# Minibinder mutants against peptide-methionine (R)-S-oxide reductase

The target was peptide-methionine (R)-S-oxide reductase from Mesangiospermae.

Target sequence: MAAAAATGSVQKGEEEWRAVLSPEQFRILRQKGTEYPGTGEYVDFNKEGIYGCAGCKTPLYKSTTKFNAGCGWPAFFDGIPGAITRTVDPDGRRIEINCAACGGHLGHVFKGEGFGTPTDERHCVNSVSLKFSPAEPSL

Starting minibinder, the first reference: QDYIERLEAGDEEAFEELYRRMVESGLFNTRRLRKFVEREVREYGRRHGLDEDDVEELIERLQWVLFYAFFPP

The two are predicted to dock like this:
Amino acid sequence: MAAAAATGSVQKGEEEWRAVLSPEQFRILRQKGTEYPGTGEYVDFNKEGIYGCAGCKTPLYKSTTKFNAGCGWPAFFDGIPGAITRTVDPDGRRIEINCAACGGHLGHVFKGEGFGTPTDERHCVNSVSLKFSPAEPSL
Amino acid sequence: QDYIERLEAGDEEAFEELYRRMVESGLFNTRRLRKFVEREVREYGRRHGLDEDDVEELIERLQWVLFYAFFPP
């Protein structure tokens, strides 16, 4: 089982993040932006492996928790223990999910939708916030 | 103007009305929104004589517009 980094273990200033992230990664991970639906690398992606934070590489989701929600973004029903933090949005309607290690914005989690997955949750995540690592390196 | 056309055009009052309806019903749910769009667009297509390809394209486009508006990551 991939181990999550301790909460807050990755700290960088804004200029440090701008230096290591693409403009789109920065907009989403650091400024809480949202990628356009259906455009993300991982929307229809089904390889086995681990999805890490695109900014700090901390493991966040196992491919075994990914499912097709039909929403235009990658969806997961559970995160790696300790890897994900949650914050209620200022309007009280949605719950933001962040990389626990660096605070990078991942997306939001929704509950009670009845998808028949093992949990009652859908982590709706921007592909740009993620970087996939295969379970078996390709030859 | 048809409600579907208002939503596709980004009419803020149409979006607010849908939001209030979802909140008041207690059913803030992507699966329910998907079904709503499918039903409304098919009825719109029948009223306007759209073929099946046009209907399916409009369903997909509008679903993503509304998911972006109400259930973005």

All structures and binding effects described here were computed, not measured, and may be wrong.

## 1. R34Q and W64Y

This mutant combined R34Q in helix 3 with W64Y in helix 4. Its predicted affinity increased, and it became the reference. Arg34 had used its side chain to hydrogen-bond to the backbone of target Gly70; Gln34 made the same kind of bond to Ala69 instead. Trp64 had packed against target Pro37, Gly38 and Gly72, and the smaller Tyr64 kept all three while adding Cys71. An aromatic ring of either size apparently suited this surface, but the two mutations came together, so the gain cannot be assigned to either.

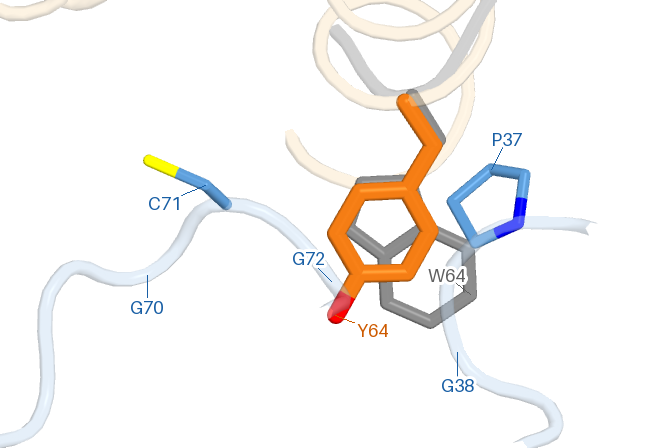
W64Y in close-up, with the old side chain in gray, the new one in orange and target residues Pro37, Gly38, Gly70, Cys71 and Gly72 in blue. Only one of the repeated predictions is pictured each time, with dashes for its possible hydrogen bonds; the description keeps to bonds found in a majority of the models.

## 2. F71V and P72R

Here two neighbors in the C-terminal loop changed, F71V and P72R. The calculation strongly disfavored the mutant, and the reference stayed as it was. In the reference, Phe71 packed on target Phe110, while Pro72 packed on target Arg94 and hydrogen-bonded to it through its own backbone. The mutant had no reliable predicted placement, so its new contacts are unknown. P72R would have set a positive charge near the positive Arg94, and repulsion is one possible reason for the loss.

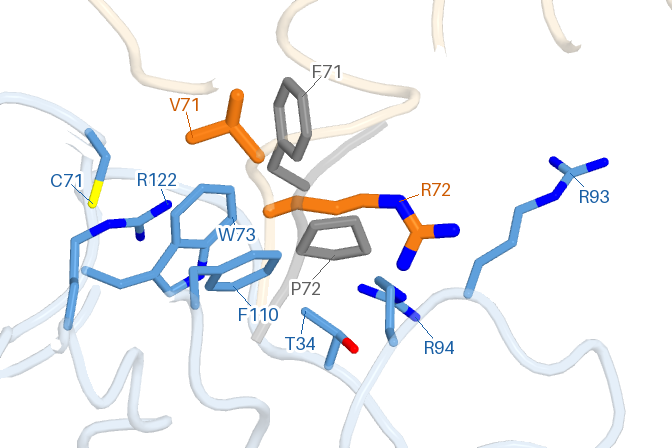
P72R and F71V in close-up, with target residues including Arg94, Phe110 and Arg122.

## 3. Y64F and F71V

Y64F in helix 4 was paired with F71V in the C-terminal loop. Predicted affinity was essentially unchanged, and the reference was kept. Phe64 packed on the same target residues as Tyr64 had: Pro37, Gly38, Cys71 and Gly72. Val71 still packed on target Phe110, as Phe71 had. The ring at position 64 therefore seemed to matter more than its hydroxyl. Because F71V was tolerated here, P72R looks the likelier problem in mutant 2, though Y64F could have masked a small cost.

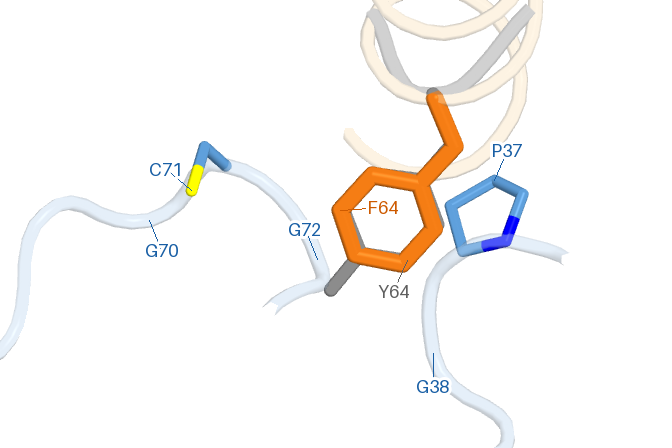
Y64F in close-up, beside target residues Pro37, Gly38, Gly70, Cys71 and Gly72.

## 4. N29H and F70Q

This mutant carried N29H, in the loop before helix 3, and F70Q, at the end of helix 4. It scored far below the reference, which was retained. Neither original residue had a large role: Asn29 made slight contact with target Gly112 and Glu113, and Phe70 only grazed target Arg93. The model could not place the mutant dependably, so the contacts do not explain the size of the drop or show which mutation caused it.

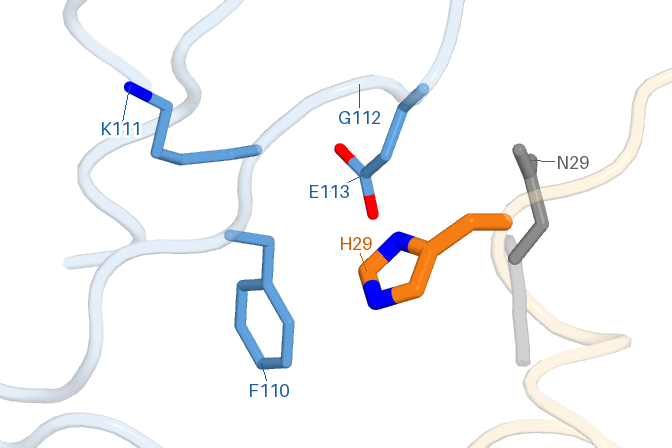
N29H laid onto the earlier design's pose, near target residues Phe110, Lys111, Gly112 and Glu113.

## 5. Y64Q, F70Y, P72N and P73L

Four mutations were made together: Y64Q and F70Y in helix 4, and P72N and P73L in the C-terminal loop. Predicted affinity decreased sharply, leaving the reference in place. Tyr64 had covered target Pro37, Gly38, Cys71 and Gly72. Pro72 had held Arg94, and Pro73 had packed on Thr34, Trp73, Cys124, Val125 and Asn126, with a backbone hydrogen bond to His108. No trustworthy pose emerged for the mutant. Y64Q replaced an aromatic ring with a polar amide, which may have contributed, but the four effects cannot be separated.

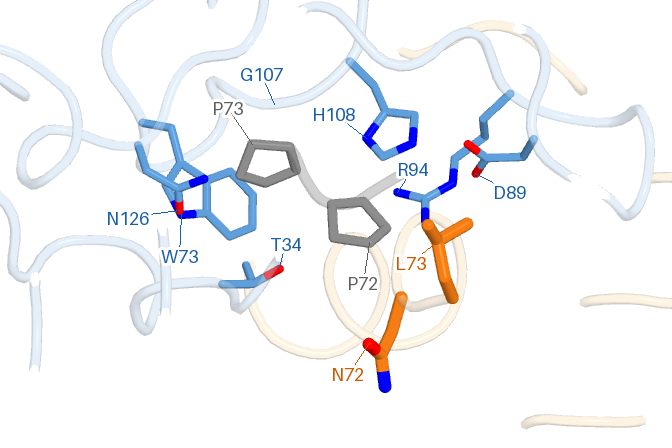
P73L and P72N laid onto the earlier design's pose, with target residues including Thr34, Trp73, Arg94, His108 and Asn126.

## 6. Y64L and F70V

Both mutations, Y64L and F70V, fell in helix 4. The calculation disfavored the pair by a wide margin, so the reference did not change. Leu64 packed only on target Pro37, losing Gly38, Cys71 and Gly72, which Tyr64 had also covered. Val70 lost the slight contact that Phe70 had made with target Arg93. New hydrogen bonds, from Tyr19 to Arg93 and from the backbone of Pro73 to Thr34, did not compensate. Leucine is greasy but lacks a flat ring, which may explain the lost coverage; F70V could still have added to the penalty.

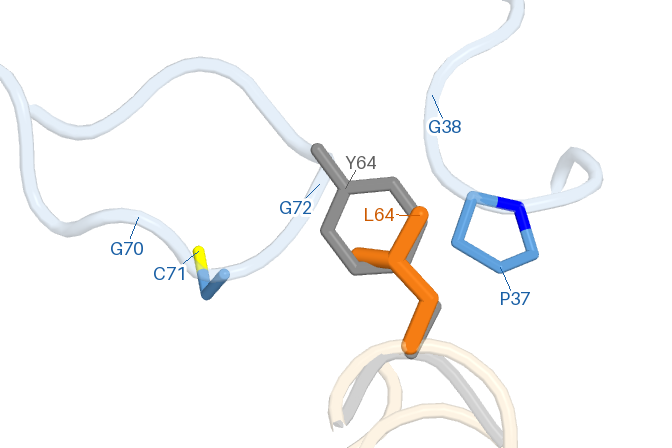
Y64L in close-up, with target residues Pro37, Gly38, Gly70, Cys71 and Gly72.

## 7. F67A

A single mutation, F67A, shortened a side chain in helix 4. Predicted affinity increased, and this mutant became the reference. Phe67 had packed on target Cys71 and Trp73; Ala67 kept only Trp73. Elsewhere, Thr30 gained a backbone hydrogen bond to target Glu113, and Pro73 gained one to target Thr34. With nothing else mutated, the gain belongs to F67A. The large ring may have been crowded here, its removal letting neighboring parts of the binder settle better.

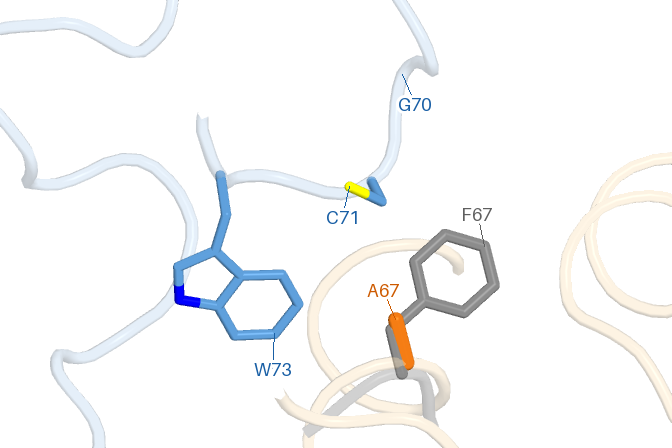
F67A in close-up, beside target residues Gly70, Cys71 and Trp73.

## 8. N29D, Y64R, F71L and P73I

This mutant joined N29D in the loop before helix 3, Y64R in helix 4, and F71L and P73I in the C-terminal loop. It scored far below the reference, which was carried on. The mutations touched four contact points: Asn29 on target Glu113, Tyr64 on the Pro37 to Gly72 surface, Phe71 on Phe110, and Pro73 on a broad patch including Trp73 and Val125. The prediction did not settle on a usable pose. Asp29 would have put a negative charge near the negative Glu113, a plausible handicap, but no single mutation can be blamed.

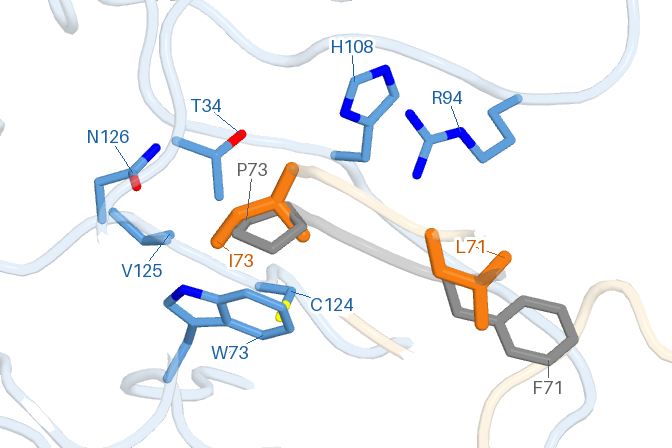
P73I and F71L in close-up, with target residues including Thr34, Trp73, His108, Cys124 and Val125.

## 9. T30L

T30L was made alone in helix 3. Its predicted affinity matched the reference closely, and the reference was not replaced. Thr30 had hydrogen-bonded through its side chain to target Glu113 and Arg122 and packed on Arg122. Leu30 gave up those side-chain bonds but packed on both Phe115 and Arg122, and the backbone bond to Glu113 survived. Greasy packing appears to have roughly offset the lost polar contacts.

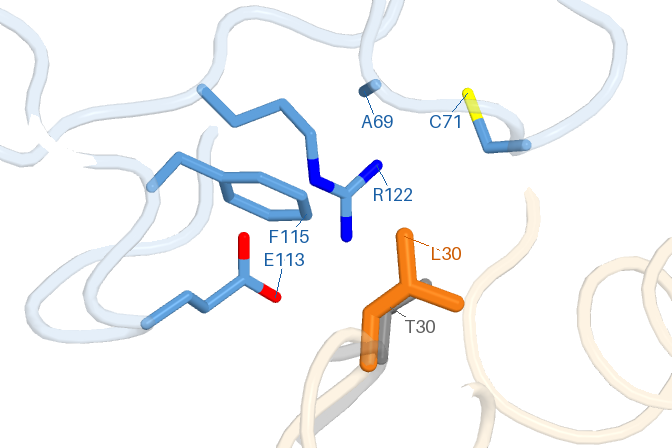
T30L in close-up, with target residues Ala69, Cys71, Glu113, Phe115 and Arg122.

## 10. Q34G and F71Y

Q34G in helix 3 was combined with F71Y in the C-terminal loop. Predicted affinity decreased severely, and the reference was kept. Gln34 had hydrogen-bonded through its side chain to the backbone of target Ala69 and Gly70 and packed on Phe115; Gly34 made no lasting contact with the target. Tyr71 still packed on Phe110, as Phe71 had. Glycine has no side chain to replace the lost contacts, a likely part of the penalty, although this pair alone does not isolate it.

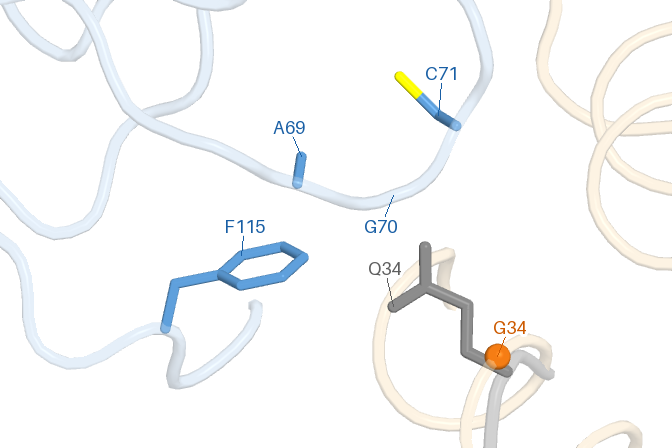
Q34G in close-up, near target residues Ala69, Gly70, Cys71 and Phe115.

## 11. Y19F, Y64Q, A67T and P72M

The four mutations were Y19F in helix 2, Y64Q and A67T in helix 4, and P72M in the C-terminal loop. The calculation rejected the combination heavily, and the reference remained. Tyr19 had made only marginal contact with target Arg93, whereas Tyr64 packed on Pro37, Gly38, Cys71 and Gly72, Ala67 on Trp73, and Pro72 on Arg94. The mutant's own contacts could not be read with confidence. Losing the aromatic ring at position 64 may have hurt, but the cause remains unresolved.

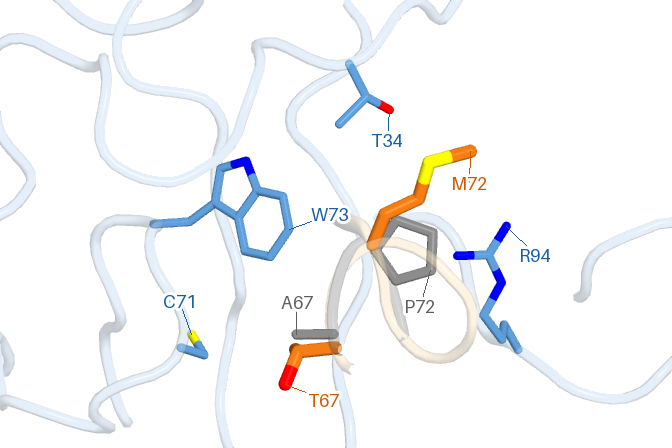
P72M and A67T in close-up, with target residues Thr34, Cys71, Trp73 and Arg94.

## 12. F71Y

F71Y was made by itself in the C-terminal loop. It scored below the reference, which was left unchanged. Tyr71 packed on target Phe110 just as Phe71 had, but Thr30 lost its backbone hydrogen bond to target Glu113 and Arg31 no longer packed there. The added polar hydroxyl may have fitted poorly. This drop was smaller than that of mutant 10, suggesting that Q34G carried a cost of its own.

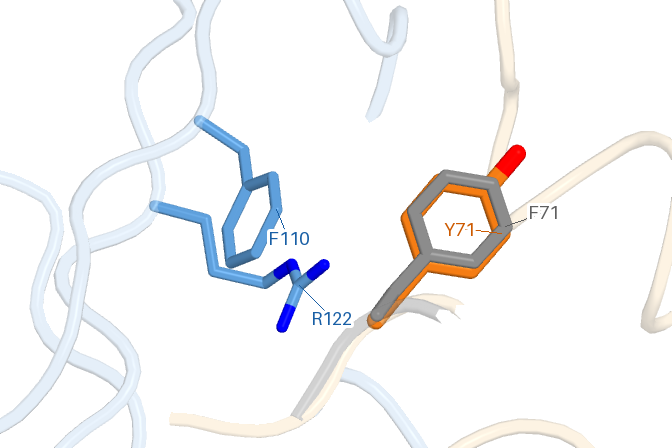
F71Y in close-up, with target residues Phe110 and Arg122.

## 13. D51S

D51S changed one loop residue. Predicted affinity stayed level, and so did the reference. Neither Asp51 nor Ser51 had a lasting contact with the target, which fits the absence of any clear effect. Removing this negative charge away from the interface brought no predicted benefit.

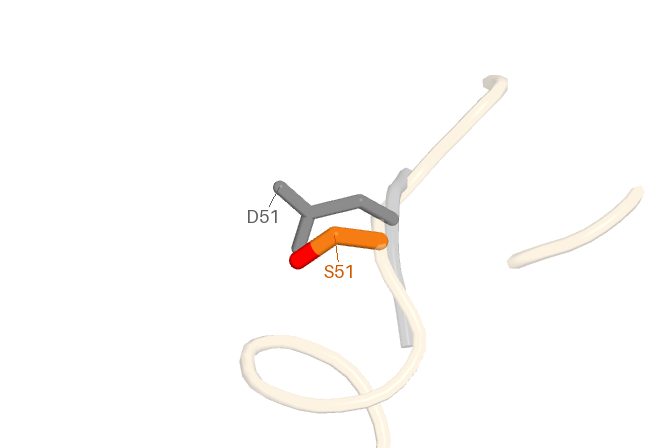
D51S in close-up, with no target residue near enough to be drawn.

## 14. T30L and E43A

T30L returned, this time with E43A, also in helix 3. The mutant scored on a par with the reference, which was retained. Leu30 packed on target Cys71, Phe115 and Arg122 and kept the backbone bond to Glu113, while the side-chain hydrogen bonds of Thr30 disappeared. Position 43 did not touch the target before or after. As in mutant 9, greasy packing seemed to substitute for polar contacts without improving on them.

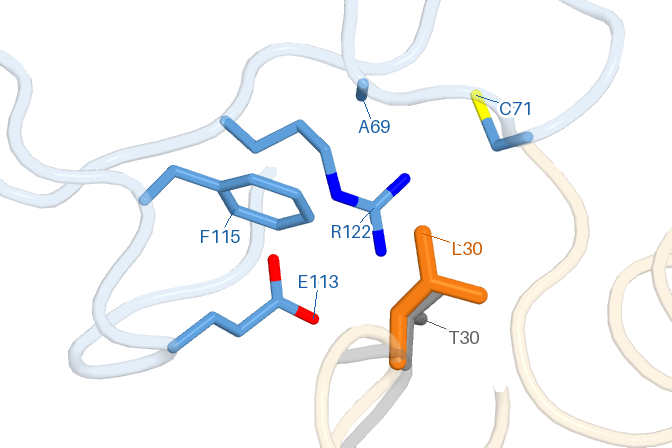
T30L from the mutant that also carried E43A, with target residues Ala69, Cys71, Glu113, Phe115 and Arg122.

## 15. F28M

F28M altered the loop before helix 3. The calculation showed no meaningful difference in affinity, and the reference stood. Phe28 had packed on target Arg93, while Met28 made only light contact with it. The packing lost was evidently worth little in the prediction.

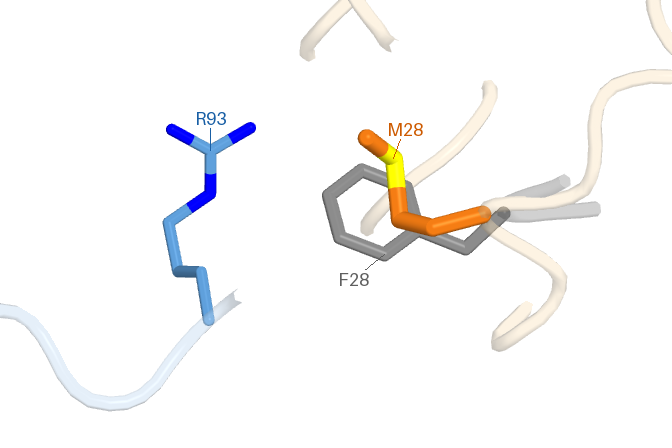
F28M in close-up, beside target residue Arg93.

## 16. Y3F, F28Y, Q34L and E60R

This mutant combined Y3F in helix 1, F28Y in the loop before helix 3, Q34L in helix 3 and E60R in helix 4. Predicted affinity increased, and it became the reference. Tyr28 hydrogen-bonded to target Arg93, where Phe28 had only packed. Leu34 exchanged Gln34's hydrogen bonds and Phe115 contact for packing on Gly70. Arg31 gained a side-chain bond to the backbone of Glu113, and Ala67 regained Cys71. Positions 3 and 60 touched nothing on the target. A polar group facing Arg93 may have helped, but the mutations were not tested separately.

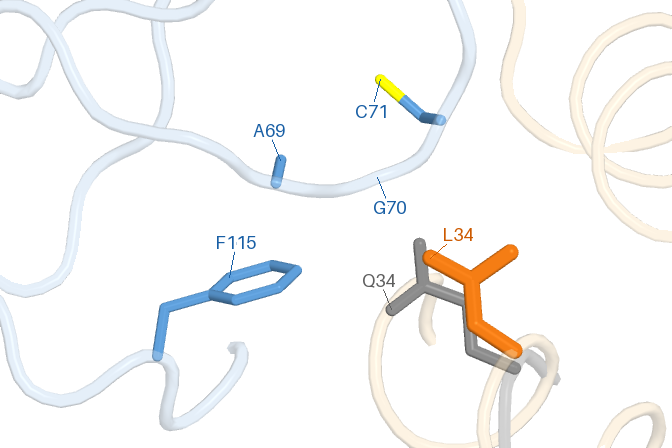
Q34L in close-up, with target residues Ala69, Gly70, Cys71 and Phe115.

## 17. Y28F, N29I, F70L and P72T

Y28F and N29I in the loop before helix 3 were joined by F70L in helix 4 and P72T in the C-terminal loop. Predicted affinity fell drastically, and the reference was not replaced. At stake were Tyr28's hydrogen bond to target Arg93, Asn29's packing on Glu113, Phe70's faint contact with Arg93 and Pro72's backbone bond to Arg94. No dependable arrangement was predicted for the mutant. Phe28 had served in earlier references, so Y28F alone seems unlikely to explain so large a loss.

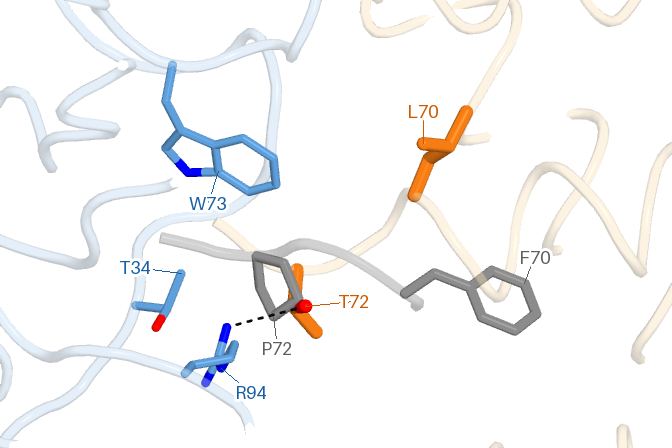
P72T and F70L in close-up, with target residues Thr34, Trp73 and Arg94.

## Final design

The best design overall was mutant 16, whose predicted affinity was far above that of the starting minibinder. It carried Y3F, F28Y, R34L, E60R, W64Y and F67A relative to the start.

Final sequence: QDFIERLEAGDEEAFEELYRRMVESGLYNTRRLLKFVEREVREYGRRHGLDEDDVEELIRRLQYVLAYAFFPP

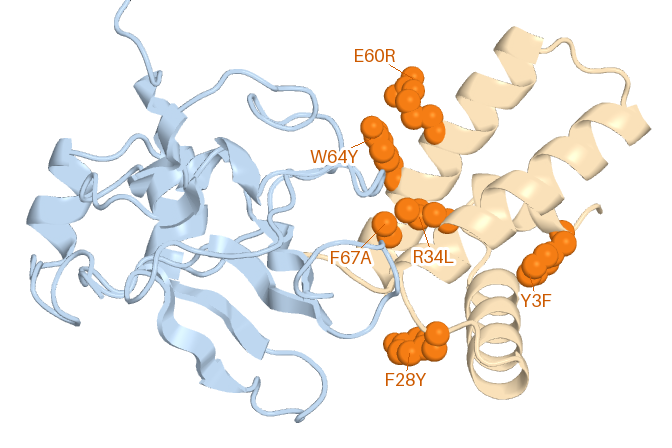
The whole final complex, with the target in pale blue, the binder in pale orange and the side chains that differ from the start as orange spheres.

## What this target wants from a binder

The predictions favor an aromatic side chain at position 64, over target Pro37, Gly38, Cys71 and Gly72. Tyrosine and phenylalanine scored alike; leucine, glutamine and arginine appeared only in mutants that fell far, always with other mutations. Position 67 favors small alanine over phenylalanine near Cys71 and Trp73.

Position 34 needs a side chain but not a positive charge: glutamine and leucine both occurred in improved mutants, while glycine probably cost affinity. Position 30 accepts threonine or leucine, with its backbone bond to Glu113 kept in both. At position 28, contact with Arg93 is adaptable, and tyrosine's hydrogen bond is promising but unisolated.

In the C-terminal loop, position 71 favors phenylalanine over tyrosine against Phe110, and valine seemed tolerable. Keeping Pro72 and Pro73 is the cautious choice, since every mutant that changed either one lost heavily, though never through that mutation alone. The same caution covers Asn29 and Phe70, despite their modest contacts. What to avoid, then, is stripping the ring from position 64, emptying position 34, or altering several of these contact positions at once.